Tuning a minibinder against Sulfurimonas spermidine synthase

How does a small helical protein grip a surface where acidic side chains outnumber greasy ones? Carboxylates and exposed backbone are well served by water, so a binder must offer them equally good partners while finding some nonpolar surface to cover. That is the problem at this site on spermidine synthase from Sulfurimonas, approached here with a 66-residue minibinder. Every structure and every effect on binding described below is a computer prediction, and none has been measured.

Target sequence: MKDFRYNEMMVHVPLCTHKEPNNVLIISSDAAPLVAEVQKHIDDISCDVISADANALREVEDNKYDVVISELEHDAAVLAHISRVLNEEGLVVLPVSPLKNVDENSTTFSILGKYAKIVMPFRSGGCTTAVLASKEYHPTADIILNRADLLDSLEYYNSDIHPASFAMGNDVRKNYKGIIKN

Starting binder: NAEFEERKRLLRARIDRILARGGVSEKTARILAKIRDKVDNSDEEYLSEKVYEALQQKLAEIEAAQ

Predicted starting complex, target first:
Amino acid sequence: MKDFRYNEMMVHVPLCTHKEPNNVLIISSDAAPLVAEVQKHIDDISCDVISADANALREVEDNKYDVVISELEHDAAVLAHISRVLNEEGLVVLPVSPLKNVDENSTTFSILGKYAKIVMPFRSGGCTTAVLASKEYHPTADIILNRADLLDSLEYYNSDIHPASFAMGNDVRKNYKGIIKN
Amino acid sequence: NAEFEERKRLLRARIDRILARGGVSEKTARILAKIRDKVDNSDEEYLSEKVYEALQQKLAEIEAAQ
Repeated sequence: MKDFRYNEMMVHVPLCTHKEPNNVLIISSDAAPLVAEVQKHIDDISCDVISADANALREVEDNKYDVVISELEHDAAVLAHISRVLNEEGLVVLPVSPLKNVDENSTTFSILGKYAKIVMPFRSGGCTTAVLASKEYHPTADIILNRADLLDSLEYYNSDIHPASFAMGNDVRKNYKGIIKN
Repeated sequence: NAEFEERKRLLRARIDRILARGGVSEKTARILAKIRDKVDNSDEEYLSEKVYEALQQKLAEIEAAQ
């Protein structure tokens, strides 16, 4: 079962990073909690849902989405298709293994780095880890504080935890040298 | 408190002025309705100075786009 911290972080981190998140795609077999978080934004966001199925993703249009939130098990092909459906300023968040799992995560982050100029893992609440990969917007430098502040009824996410969730010790950073893209 | 009621009054008045000018898109009208609902259903804890300023900034952006 997904935790409220995870649900809030996976939605509000990307939606408060992108300058104009008009079109959102959620790829999940249990999308309802994520959709509920998207609906908390006062902006009029178009939110599409597809099943966590690589075939469903293959049918999605090129260059359509500002934000993808994906729970689909990923390999190189899935990551390429996520980049394809994102527009030129698009960004994706997806869960990854704990940061101690350097080899597995390095493969994922390196593939994402082919498509995005920013690849930054973050703690997505509870004991979970995710990665944000962005073609344009930076999750700590470009945070939209006014948008985050309007979400003050949340249980976990706020404008303080958002940038803090990207913080890492040097012991972790050195394991990903040349792979994470700030 | 008087500050809380004044914030609500100012936000409502600004929303009303935007709507009275006319010409807002259906998308903009939905956003304004959500803001009005937040203002109408807010309590003193929610409508802090920080949230008030964020709502006023959002309304200013809507006005600039008209």

The binder's helix 2 lies along a target loop containing H41, I42, D43 and D44, and also reaches target N22. Its helix 3 meets a helical stretch of the target bearing N146, D149 and L150, while binder Y46, in the loop between these two helices, rests against target D152. Each design is made from the best one so far, the current lead, and is compared with it.

1. The first design replaces A with L at position 54, and predicted binding to the target is enhanced. On binder helix 3, alanine already touches target N146 and L150, and leucine keeps the same partners. The longer side chain probably covers them more fully, burying more nonpolar surface against L150. This design becomes the current lead.

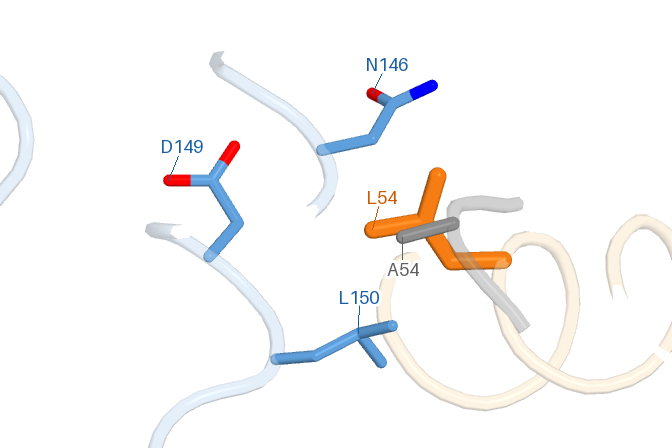
A to L at binder position 54, with the old side chain in gray, the new one in orange, and target N146, D149 and L150 in blue. The close-ups each come from a single predicted structure, whose polar contacts are dashed; the description keeps to bonds found in a majority of the models.

2. With I changed to T at position 31, the modelled interaction with the target benefits. Isoleucine on helix 2 merely leans against target D44, whereas threonine makes a hydrogen bond to that residue's backbone. Binder K27 also gains a salt bridge and a backbone hydrogen bond with D44, and binder K34 bonds to the backbone of target Q39. A small polar group seems better suited to this acidic loop than a hydrocarbon. T31 is carried forward.

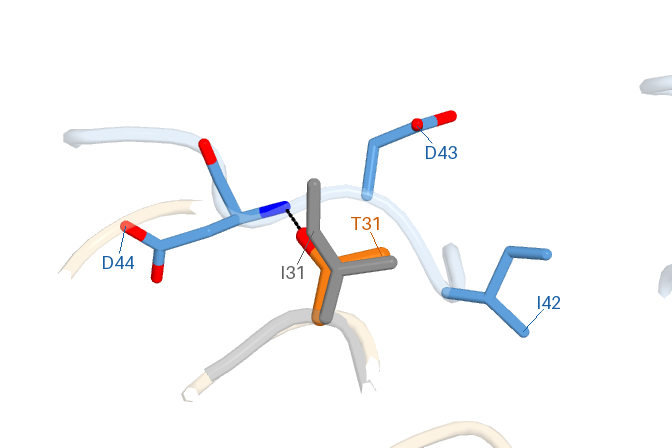
I to T at binder position 31, beside target I42, D43 and D44.

3. Here is the takeaway for K to H at position 38: predicted binding deteriorates. Lysine on helix 2 lies against target I42, and histidine keeps that contact while adding target K40. Elsewhere, binder K50 gains contact with target D149, but binder K58 loses its contact with I42. That loss may matter, as may trading a flexible cation for a mostly neutral ring near an acidic surface. The lead keeps K38.

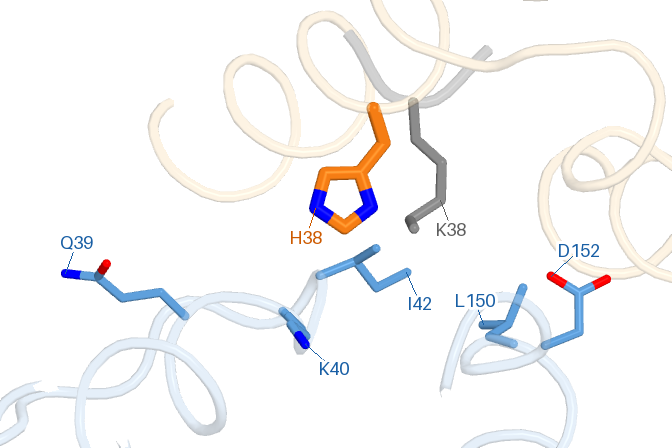
K to H at binder position 38, with target Q39, K40, I42, L150 and D152.

4. The variant with L to P at position 55 is computed to underperform the current lead by a wide margin. Leucine sits against target L150, but with proline there is no reliable model of the complex. Proline removes much of the hydrophobic side chain, and because it lacks a backbone NH it may also distort helix 3. Either could explain the result, and L55 stays.

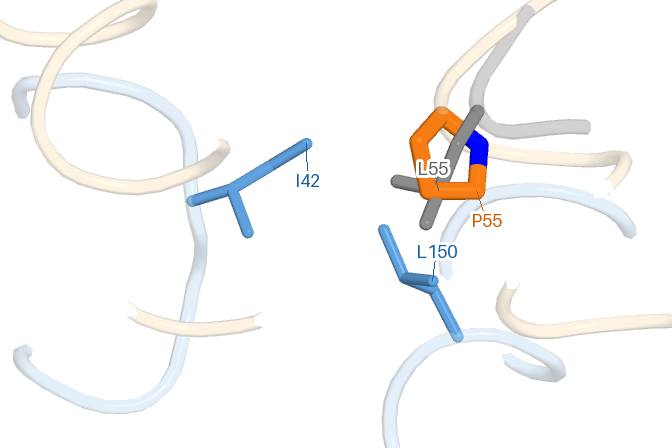
L to P at binder position 55, near target I42 and L150.

5. With L changed to F at position 54, the binder appears in the prediction to fall far short of the current lead. Leucine's contacts with target N146 and L150 give way to an uncertain placement of the whole binder. Although growing from alanine to leucine helps, a broad, rigid ring may be more than this spot can accommodate. Leucine is retained.

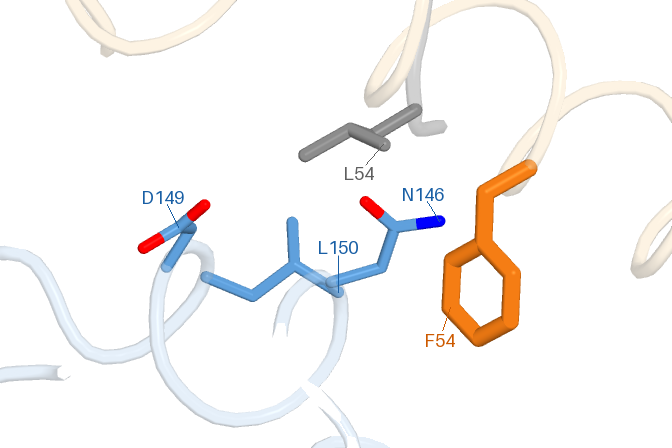
L to F at binder position 54, with target N146, D149 and L150.

6. This design replaces K with A at position 58, and predicted binding is sharply diminished. In the lead, this helix 3 lysine does two jobs: it lies against target I42 and forms a salt bridge with target D43. Alanine has neither the reach nor the charge, and no dependable bound arrangement emerges. Since both features go at once, their shares cannot be separated. K58 remains.

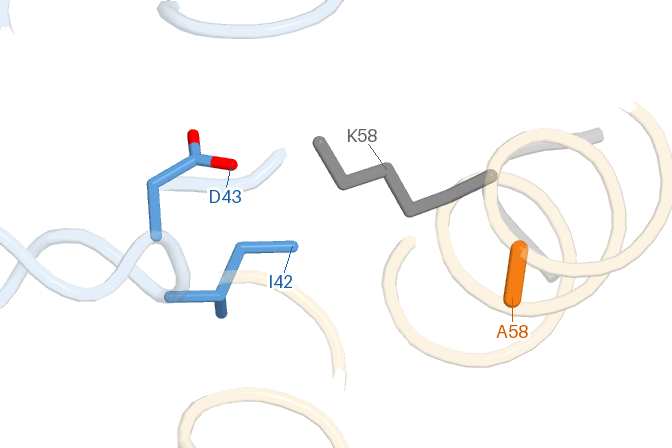
K to A at binder position 58, with the variant laid onto the earlier design's pose beside target I42 and D43.

7. After R to L at position 12, the computed interaction benefits. This position is on helix 1, and neither residue has a lasting contact with the target. The one gain is that binder K50 settles against target D149, which also happens in design 3 without an overall improvement. Leucine might steady the binder's fold, but the contacts do not establish a cause. L12 joins the lead.

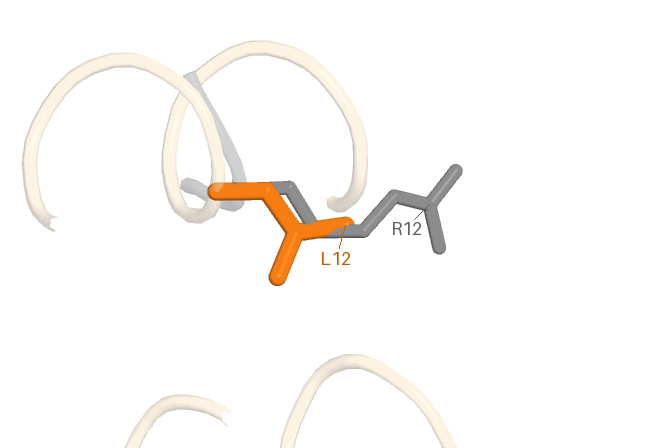
R to L at binder position 12, with no target residue close enough to be drawn.

8. For Y to F at position 46, the takeaway is that predicted binding deteriorates severely. In the current lead, this loop tyrosine touches target L150 and D152 and makes a hydrogen bond to the L150 backbone. Phenylalanine keeps only the D152 contact. The two side chains differ by just a hydroxyl, so that group probably anchors the ring against the target. The lead keeps Y46.

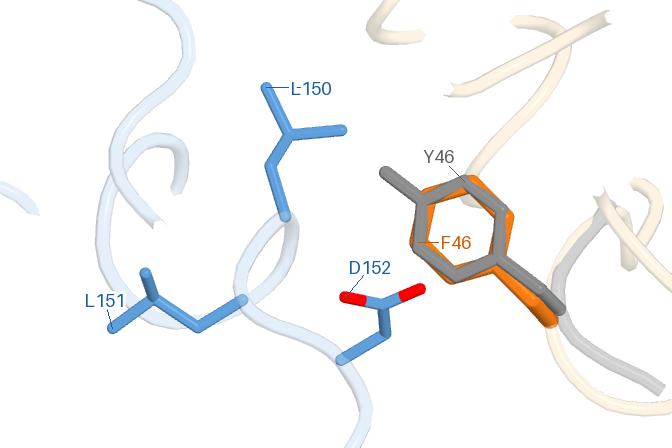
Y to F at binder position 46, with target L150, L151 and D152.

9. The L to F replacement at position 54 returns, now in a binder carrying L12, and its modelled binding again falls far below that of the current lead. As before, leucine rests on target N146 and L150, while the phenylalanine variant cannot be placed with confidence. Seeing this in two backgrounds supports a local problem with the ring's size or shape. L54 stays.

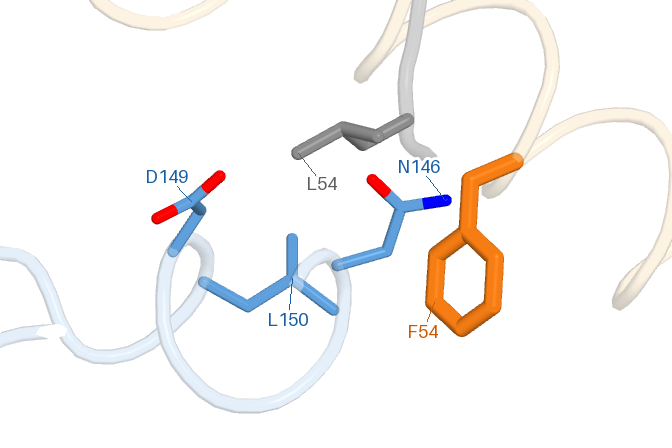
L to F at binder position 54, shown with target N146, D149 and L150.

10. With both E to P at position 26 and S to N at position 48, the binder is predicted to outbind the current lead. Neither position holds a persistent target contact before or after, so the contacts leave the gain unexplained. Proline can suit the start of a helix, here helix 2, and asparagine can suit a loop, here the one before helix 3. Neither replacement is tested alone, so the credit belongs to the pair, and both are carried forward.

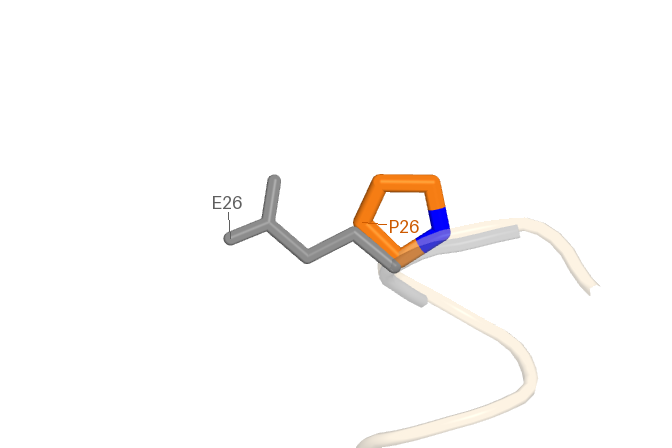
E to P at binder position 26, with no target residue near enough to be drawn.

11. The next design changes R to K at position 30, and predicted binding is diminished. Arginine on helix 2 both touches target D44 and forms a salt bridge with it, whereas lysine keeps the touch but loses the bridge. The charge is the same, so geometry is the likely difference: arginine reaches farther and offers a carboxylate several hydrogen bond donors. R30 is retained.

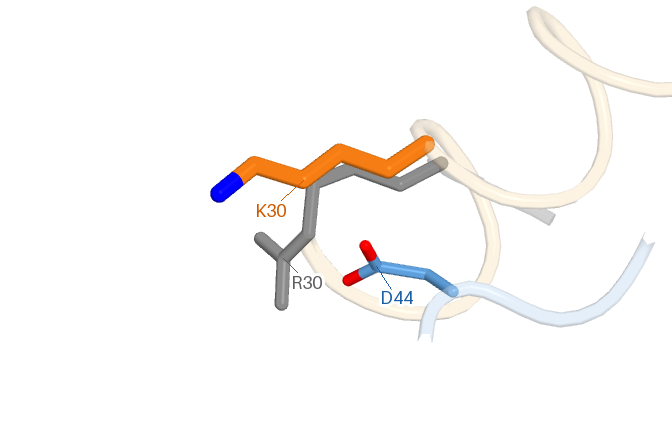
R to K at binder position 30, next to target D44.

12. With V changed to L at position 51, the modelled interaction suffers badly. Valine on helix 3 only grazes target D149 and L150, and leucine just as lightly brushes L150 and D152. The larger changes lie elsewhere. Binder K34 loses its hydrogen bond to the backbone of target D43, binder K38 leaves target D152, and binder Y46 loses its bond to the backbone of target L150. The extra bulk plausibly displaces neighbours that do more of the binding, and V51 stays.

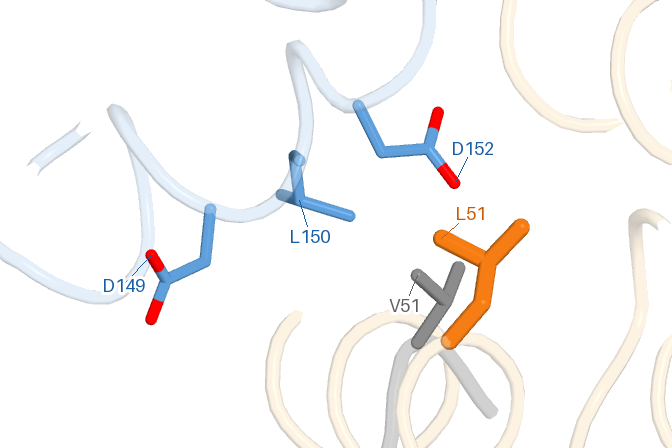
V to L at binder position 51, with target D149, L150 and D152.

13. The takeaway for L to A at position 55 is a steep drop in predicted binding. Leucine's contact with target L150 gives way to a complex that cannot be modelled with any certainty. Alanine is comfortable in a helix, so helix breaking by proline need not be the whole story of design 4. Loss of the large hydrophobic side chain fits both results. The lead keeps L55.

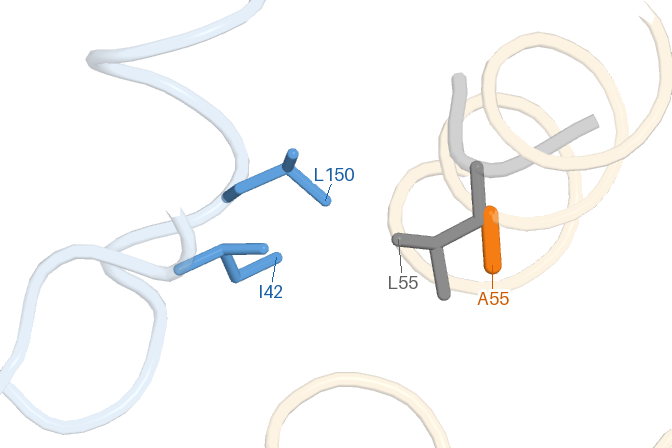
L to A at binder position 55, near target I42 and L150.

14. The variant combining L to I at position 54 with L to R at position 55 is computed to underperform the current lead greatly. In the lead, both leucines meet target L150, and L54 also touches target N146 and D149. The variant has no trustworthy bound position. Isoleucine branches closer to the backbone and arginine brings a charge to a nonpolar contact, so either or both could be responsible. Neither is kept.

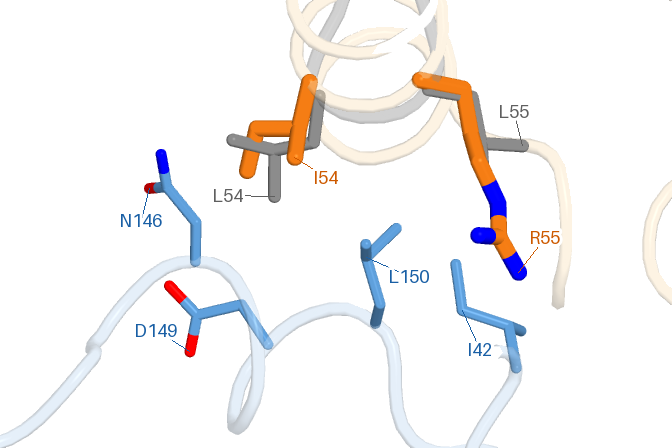
L to I at binder position 54 and L to R at position 55, laid onto the earlier design's pose with target I42, N146, D149 and L150.

15. With L changed to M at position 54, the modelled binder appears to underperform the current lead. Methionine reaches the same target residues, N146, D149 and L150, but binder K50 loses its packing against D149. A flexible, unbranched chain may fill the space less snugly. Together with the alanine and phenylalanine results, this suggests that shape matters here as well as greasiness. L54 remains.

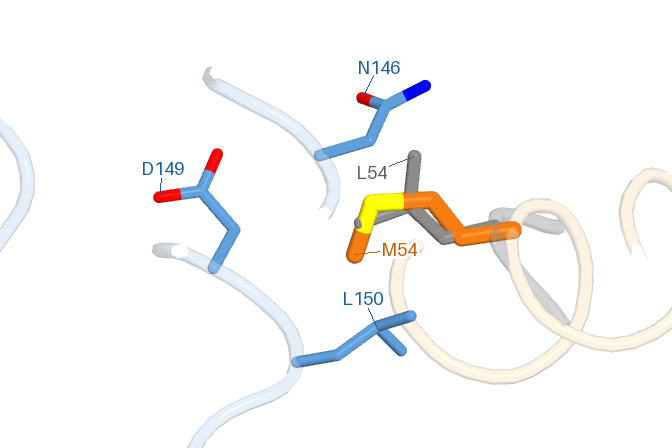
L to M at binder position 54, with target N146, D149 and L150.

16. This design replaces T with S at position 31, and predicted binding is essentially preserved. Serine keeps the hydrogen bond to the backbone of target D44 but gives up threonine's contact with target D43. The hydroxyl they share, which isoleucine lacks, therefore seems to count for more than the methyl group. With no clear gain, the lead keeps T31.

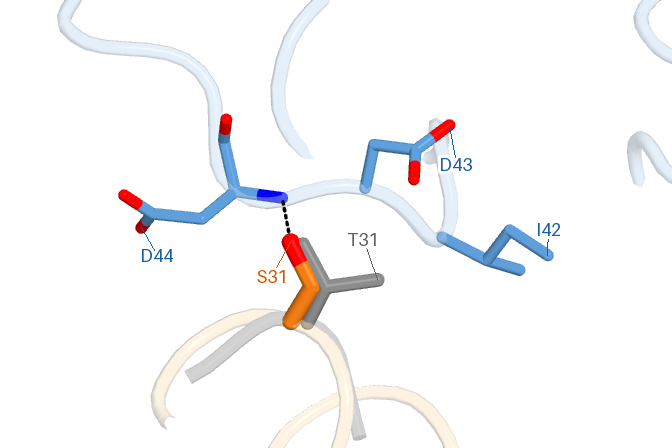
T to S at binder position 31, beside target I42, D43 and D44.

The best design overall is design 10. It carries R to L at position 12, E to P at 26, I to T at 31, S to N at 48 and A to L at 54. Its predicted binding is far better than that of the starting binder, and its interface is modelled with confidence.

Final binder: NAEFEERKRLLLARIDRILARGGVSPKTARTLAKIRDKVDNSDEEYLNEKVYELLQQKLAEIEAAQ

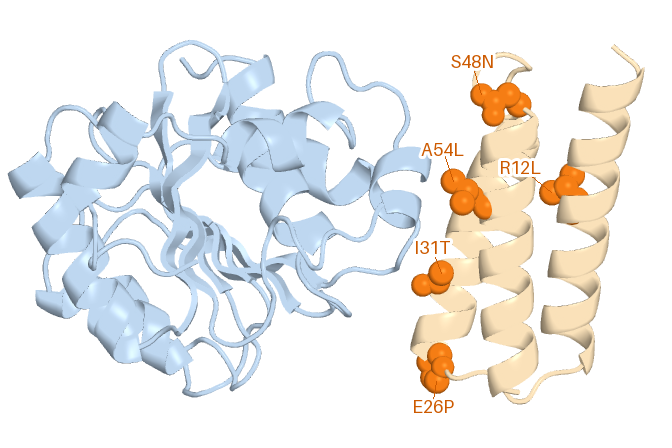
The whole final complex, with the target in pale blue, the binder in pale orange, and side chains that differ from the start as orange spheres.

For this target, the predictions favor a compact hydrophobic contact surrounded by well-placed polar groups. Target L150 is best met by leucines at binder positions 54 and 55, with a tyrosine at 46 to bond to its backbone and a residue of valine's size at 51. Along the acidic loop, they favor a small hydroxyl side chain at binder position 31 for the backbone of target D44, an arginine at 30 for its carboxylate, and a lysine at 58 spanning target I42 and D43.

Lysine is also preferred to histidine at binder position 38, where it pairs with target D152 in the final model. Binder K27, K34, I35 and K50 complete the interface, though none is tested by replacement. Away from the target, L12 and the P26 and N48 pair are favored for reasons the contacts do not reveal.

The predictions argue against an aromatic ring or methionine at binder position 54, shrinking 55 or 58, enlarging 51, removing the hydroxyl at 46, and swapping arginine for lysine at 30. At this site, even a chemically conservative replacement can cost predicted binding when it disturbs a hydrogen bond or salt bridge.